# Shaping a nanobody interface

The target is N-acetylglucosaminyldiphosphoundecaprenol N-acetyl-beta-D-mannosaminyltransferase from Bacteroidota.

Target sequence: MTIQILGIQFFKGKTEEVFTFLKNKGGLLTVPAAPALVTIAHDKEYYDALLESDIVIPDSGYMILIWNTFFKSKINKISGLEFINFFVENINKFKDDTFFLVNPSDVDGKINKDFLNSKGLKIEEKDIYTAPFYNGDVRDTKLLTLIEAQKPKWIFINIGGGTQEKLGLFLKHKLSYSPAILCTGAALAFKTGRQVNMPGWVDYIYMGWLLRCISNPKVFIPRYFSGFKLLNMILINKSNKVTVNN

Starting nanobody, numbered sequentially along the chain: QVQLQESGGGLVQAGGSLRLSCTASGRTFRLYRIGWFRQAPGKEREFVATVPWDGDKTDYADSVKGRFTISRDNAKNTVYLQMNSLKPEDTAVYYCAATSFFATIDEDSFRYWGQGTQVTVSS

Backbone model:
């Protein structure tokens, strides 16, 4: 079951259903944050990645607050961290599966490997890849060749929101088989201590601007324009696809 | 990317049968829910039938229950709509469509559409 917001099919169900689907069939999983959602009108490749995702996790508390406040259908937050926690807590169900990690640096690759191996996986040096800086072009044929040769069942892409979803869609389109491709953002980095847990706090910054704009609209509306942009997009477009501008 | 192509439409007398086929291209065909819709002249497009990837929980519009059967051949990447006991009111352009596995079965959730095939039932 999903709820459609801005044309995007946000998952409404239990985390276990997601893992059962991905284990049996593969597919692309994405976890869009509020800052990325405001860009879909002028980032066609990112929007396409969300639209063509098999599972989109509703991780934005701000988006959910807007939707649940103004619309009859309701959706609950599922964080990317909650998703990773479920995977780790149930690692025995996945211990015989093959894995591949796409990381932003060699250091992150080793830390992610060591963390997952401490939980019972057997990830080797051949199963990790340090992504280059893509600078808008995610068509990484070296990565594609490596994955196609190994055919891992699970692919974790943890290289930053926006870029990782585009890379995930590229792999979904070009691979000869159907792996589970997980674009979980910073959630793994948070579990390993590489990043401060800010996703919920960053998202709730947009709530703060809303309250300030109500109290003093002439002073605060220009100051918090990007937070207002997501509210406006949702109120105008509702469940409909957003028109993409060049 | 899923590309869908319908075939098997045509003219049939009332009480007759037709079998529509929907052939999908793409390696990820198994990730999708496949459905049939139809649009009669001057009417809105309406749901007919859907089949999930496992084939066990098919669903039908009330107007076609007991007469139409949807089935799936994963080896051929093809979904079939067997239409029996056809009525003139079944005359429409029939569309094959696909959406994500978890999506609801309403028209707005289906992202990939075929070109349609005409079915005409004479009285």
């Amino acid at each position: 079951m999903t709820i459609q917001i801005l044309g995007i099919q946000f998952f409404k169900g239990k985390t276990e259903e997601v893992f059962t689907f991905l284990k049996n069939k593969g597919g692309l999983l994405t976890v869009p944050a509020a800052p990325a959602l405001v860009t879909i009108a002028h980032d066609k490749e990112y929007y396409d990645a969300l639209l063509e995702s098999d599972i989109v996790i509703p991780d934005s508390g701000y988006m959910i607050l807007i939707w649940n406040t103004f619309f009859k259908s309701k959706i609950n937050k599922i964080s990317g961290l909650e998703f990773i926690n479920f995977f780790v807590e149930n690692i025995n169900k996945f211990k015989d599966d093959t894995f591949f990690l796409v990381n932003p640096s060699d250091v992150d690759g080793k830390i992610n490997k060591d963390f997952l191996n401490s939980k019972g996986l057997k990830i080797e040096e051949k199963d990790i890849y340090t992504a280059p800086f893509y600078n808008g072009d995610v068509r990484d044929t070296k990565l594609l060749t490596l994955i196609e040769a190994q055919k891992p069942k699970w692919i974790f892409i943890n290289i930053g929101g926006g870029t990782q979803e585009k890379l995930g869609l590229f792999l979904k389109h070009k691979l000869s088989y159907s792996p589970a491709i997980l674009c979980t953002g910073a959630a793994l980095a948070f579990k390993t201590g590489r990043q401060v847990n800010m996703p919920g706090w960053v998202d709730y910054i947009y709530m703060g601007w809303l309250l300030r704009c109500i109290s003093n609209p002439k002073v605060f509306i220009p100051r918090y324009f990007s937070g207002f942009k997501l509210l406006n997009m949702i109120l105008i477009n509702k469940s409909n696809k957003v028109t993409v501008n060049n | 990317q899923v590309q869908l192509q319908e075939s098997g439409g045509g003219l049939v007398q009332a009480g007759g049968s037709l079998r529509l086929s929907c052939t999908a291209s793409g390696r990820t065909f198994r990730l999708y829910r496949i459905g049939w819709f139809r649009q009669a002249p001057g009417k809105e497009r309406e749901f007919v039938a859907t089949v999930p990837w496992d084939g066990d929980k098919t669903d039908y519009a009330d107007s076609v229950k007991g007469r139409f059967t949807i089935s799936r051949d994963n080896a051929k990447n093809t979904v079939y709509l067997q239409m029996n006991s056809l009525k003139p009111e079944d005359t429409a352009v029939y569309y094959c469509a696909a959406t994500s596995f978890f999506a609801t079965i309403d028209e707005d959730s289906f992202r990939y559409w075929g070109q349609g095939t005409q079915v005409t039932v004479s009285s």

All structures and outcomes here are computed rather than measured, so they are plausible predictions that remain untested.

## CDR3 and its neighbouring loops

The binder's F102 rests against target F11, F21 and I55, while its R111 hydrogen-bonds to the backbone of target L51. What do F102E and R111K do?

They are expected to hurt greatly, and the starting design remains the parent. No reliable binding arrangement emerges. Burying a charge among hydrophobic residues is probably costly, though the shorter lysine may contribute.

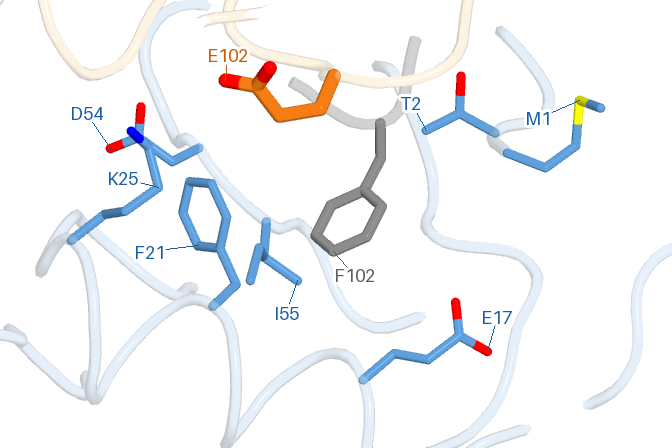
F102E overlaid on the parent's pose, with the old side chain gray, the new one orange, and target residues, including F21 and I55, blue. In every panel, a dashed line is a polar contact in that particular model; only those that persist from model to model count as bonds in the text.

In the binder, Y32 hydrogen-bonds to target K172, W53 leans on target K25, and Y112 grazes target E52. How does a round of Y32S, W53Y and Y112T fare?

This variant is predicted to bind much more weakly, and its placement is uncertain. All three side chains shrink, so they may no longer reach their partners or support the loops.

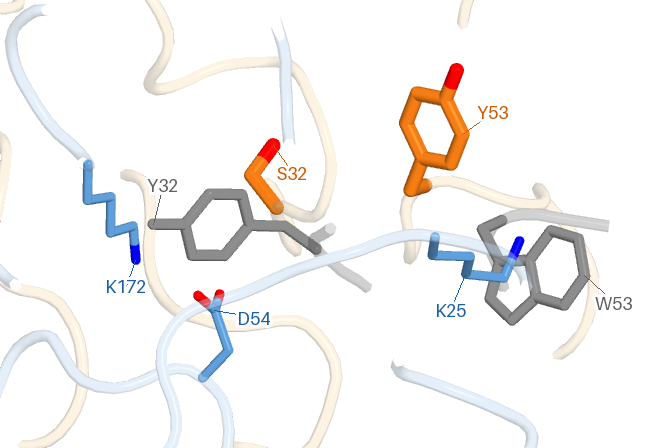
Y32S and W53Y beside target K25, D54 and K172.

Binder L31 nestles among target F21, K25, G27 and D54, F102 covers the hydrophobic patch, and A103 brushes target T2 and Q9. What follows from L31I, F102L and A103K?

Predicted binding is far weaker, with no dependable structure to inspect. The first two mutations stay hydrophobic, so shape may matter, or the lysine may crowd the interface.

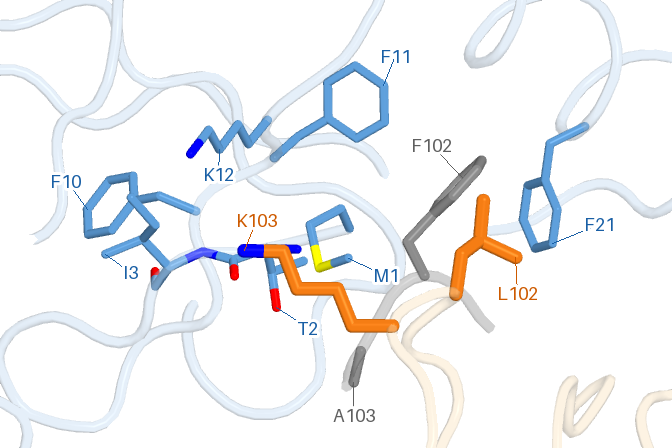
F102L and A103K on the parent's pose, near target T2, F11 and F21.

Binder T28 and S100 only skim target K172 and D54, respectively, and binder T104 lies against target M1. Do T28F, S100Q and T104N help or hurt?

Together they are expected to help, and this design becomes the parent. F28 now packs against target K172, Q100 meets target Q9, and N104 hydrogen-bonds to the backbone of target T2. Larger side chains plausibly close gaps, although none can be credited alone.

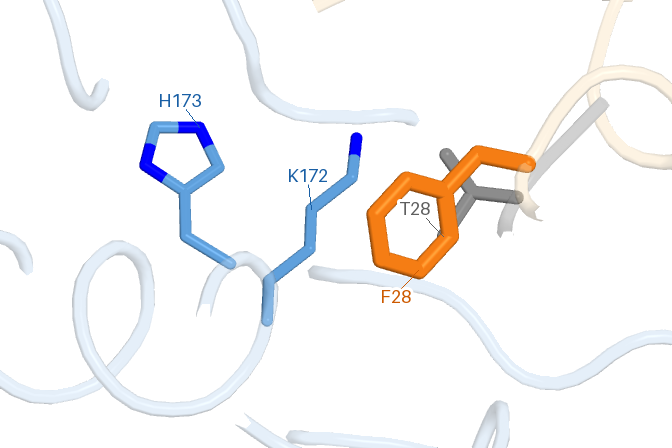
T28F beside target K172 and H173.

## Around target F21 and K25

Binder F101 contacts target F21 and K25, while F102 now supplements its packing with a backbone hydrogen bond to target M1. What happens with F101Y and F102A?

The pair is expected to hurt badly and leaves the binding geometry unresolved. Alanine probably leaves the hydrophobic patch uncovered, and the effect of tyrosine's hydroxyl cannot be separated from that.

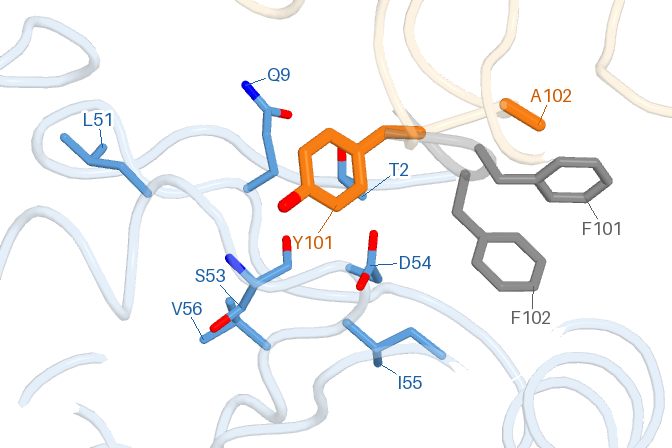
F101Y and F102A on the parent's pose, near target Q9, D54 and I55.

Binder R30 has only a glancing contact with target K25, as does binder S109 with target Q4 and Q9. What comes of R30K and S109A?

The design is predicted to bind more tightly, and both mutations carry forward. K30 packs against target K25, while A109 remains peripheral. Elsewhere, binder F28 gains contact with target S176, and binder D108 hydrogen-bonds to target Q4. With charge unchanged, a subtle resettling of the loops may be responsible.

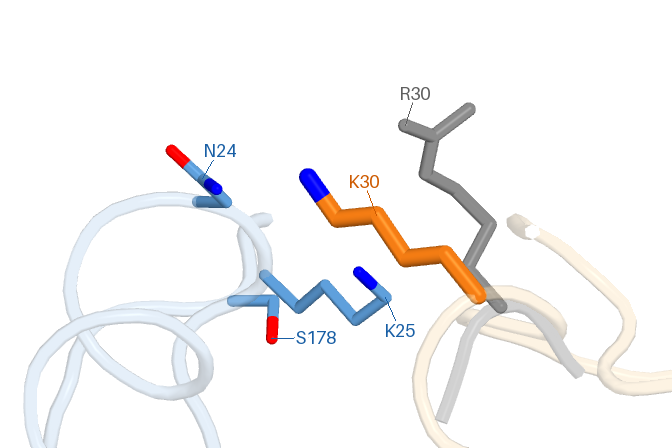
R30K beside target N24, K25 and S178.

Binder L31 and F102 share target F21, and L31 also adjoins the target's acidic D54. How do L31R and F102M affect binding?

Much weaker binding is predicted, without a trustworthy arrangement. Arginine could in principle pair with aspartate, but it may fit leucine's space poorly, and methionine lacks phenylalanine's flat ring.

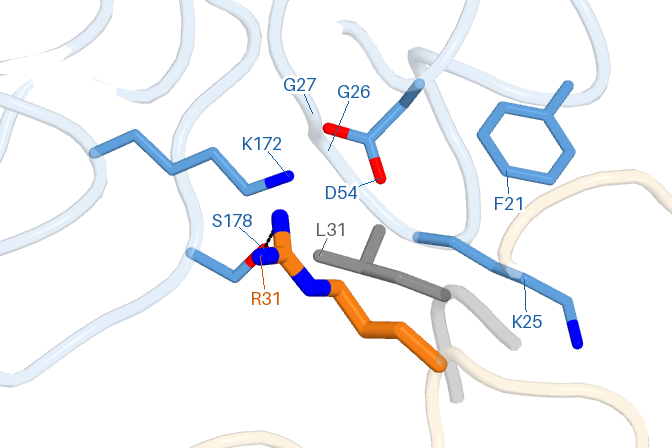
L31R among target F21, K25, G27 and D54.

The binder's own D54 forms a salt bridge with target K25, while F101 and F102 both lie on target F21. What results from D54G, F101Y and F102M?

This round is expected to hurt severely. G54 hardly reaches target K25, and M102 keeps target F11 and F21 but loses I55 and the backbone bonds to M1 and T2. Y101 retains its partners, making the other two mutations likelier causes.

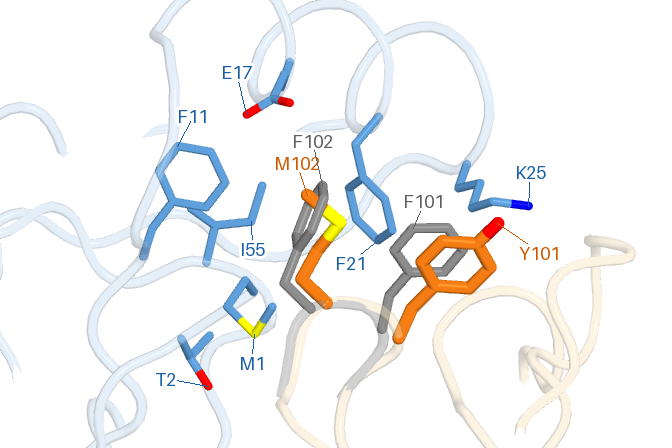
F102M and F101Y near target F11, F21, K25 and I55.

## The polar contacts and the hydrophobic patch

Binder A103 sits against target Q9, and binder D108 hydrogen-bonds to target Q4. Where do A103D and D108L lead?

They are expected to hurt greatly, and the new contacts cannot be assigned. Aspartate may be too large or too charged for alanine's spot, and leucine may suit its polar surroundings poorly.

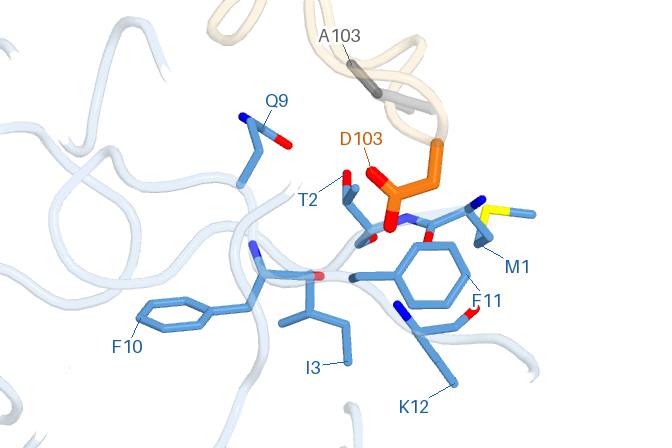
A103D on the parent's pose, near target T2, Q9 and F11.

Binder R27 bonds to the target backbone at H173 and L175, binder D54 pairs with target K25, and Q100 contacts target Q9 and D54. What about R27Y, D54Q and Q100H?

The variant is predicted to bind more weakly. Y27 hydrogen-bonds to target H173, H100 to target L51 and D54, and Y32 to target K172. However, the salt bridge disappears, as do the bonds to target L175, T2 and Q4. Those losses apparently outweigh the gains.

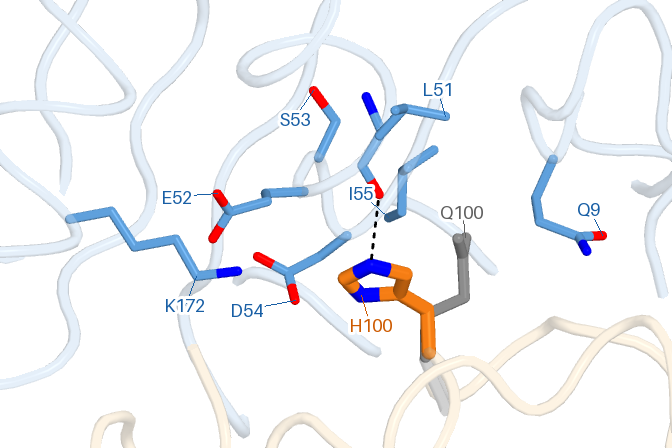
Q100H beside target Q9, L51, E52 and D54.

With binder L31 and F102 on target F21, and Y112 just reaching target E52, what do L31G, F102Y and Y112W bring?

Binding is predicted to be far weaker, and no convincing complex forms. Glycine removes leucine's packing surface, and tyrosine may push a hydroxyl into the hydrophobic patch. The tryptophan's role is unclear.

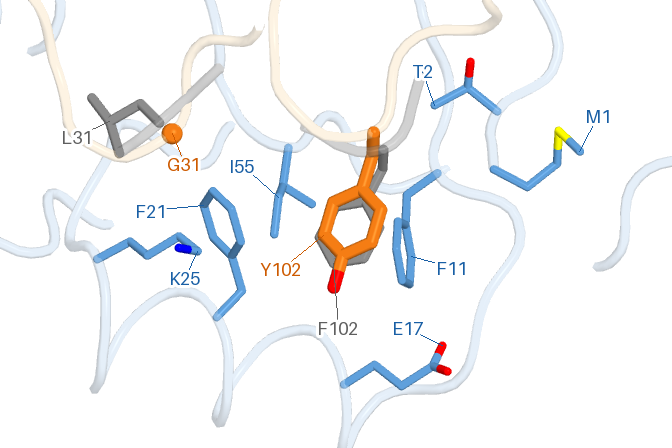
F102Y and L31G near target F11, F21 and I55.

Binder R27 holds the target backbone, F28 lies along target S176, Y177 and S178, and F102 occupies the hydrophobic patch. How do R27K, F28W and F102V compare with the parent?

They are expected to hurt substantially, leaving the binder's position in doubt. Each keeps its broad chemical class, but lysine offers fewer hydrogen bonds, tryptophan is bulkier and valine is shorter, and any of these could spoil the fit.

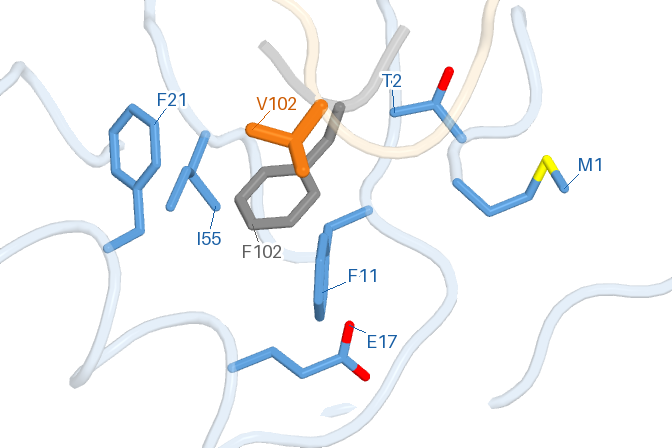
F102V on the parent's pose, near target F11, F21 and I55.

Binder F29 and D106 have no lasting target contact, whereas D108 bonds to target Q4. What is the effect of F29L, D106E and D108S?

This design is predicted to bind more tightly and becomes the parent. L29 and E106 still lack steady partners, and S108 only brushes target Q4. The contacts do not explain the gain, but the hydrogen bond to Q4 appears dispensable.

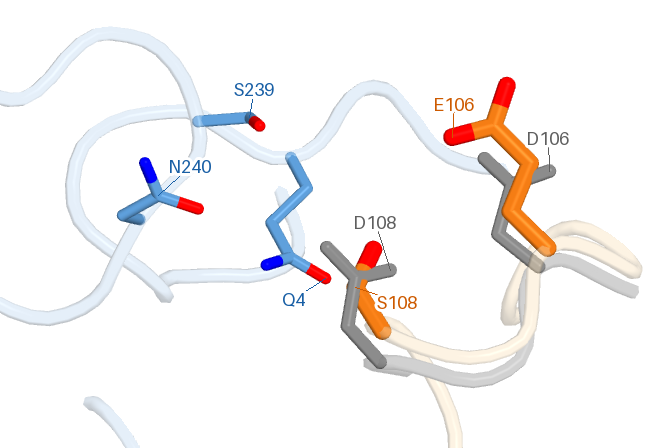
D108S and D106E with target Q4, S239 and N240.

Binder Y32 now lightly touches target K172, while F102 still engages target F11, F21 and I55. How do Y32K and F102L turn out?

Far weaker binding is predicted, with no credible placement, so neither is kept. Lysine may repel target K172, and leucine may fill the ring's space poorly.

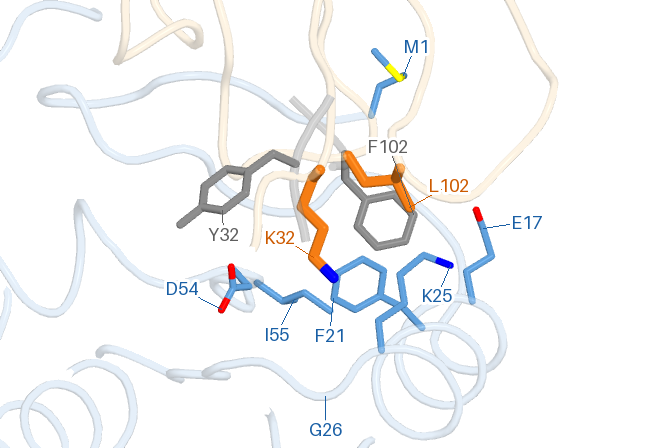
F102L and Y32K on the parent's pose, near target F21, D54 and I55.

## The whole interface

The best design carries T28F, F29L, R30K, S100Q, T104N, D106E, D108S and S109A. Its interface is modelled with confidence, and it is predicted to bind much more tightly than the start.

Final sequence: QVQLQESGGGLVQAGGSLRLSCTASGRFLKLYRIGWFRQAPGKEREFVATVPWDGDKTDYADSVKGRFTISRDNAKNTVYLQMNSLKPEDTAVYYCAATQFFANIEESAFRYWGQGTQVTVSS

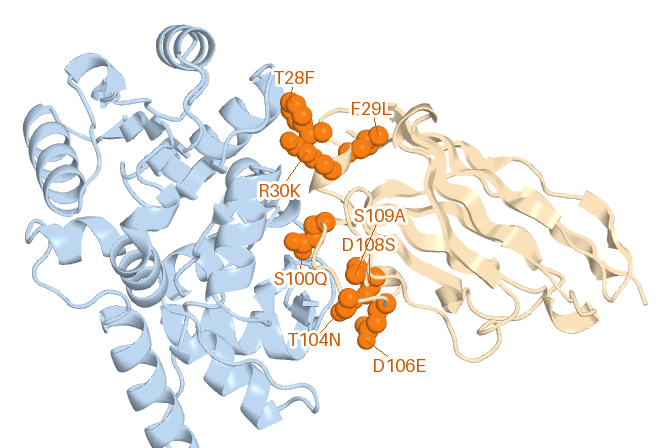
The final complex, with the target pale blue, the binder pale orange and the mutated side chains as orange spheres.

The predictions favor a hydrophobic centre of binder L31, F101 and F102 around target F21. Phenylalanine at 102 has the strongest support: every round replacing it fares far worse, although each also changes something else.

Around that centre, they favor binder arginines at 27 and 111 and glutamine at 100 bonding to the target backbone, with N104 beside target T2. Binder F28 supplies a ring along target S176 to S178, while the binder's acidic D54 and its K30 meet target K25.

Judging from combined mutations, the changes to avoid are shrinking, reshaping or adding polarity to the hydrophobic centre, placing charge at binder 103, replacing binder Y32, and losing the salt bridge to target K25.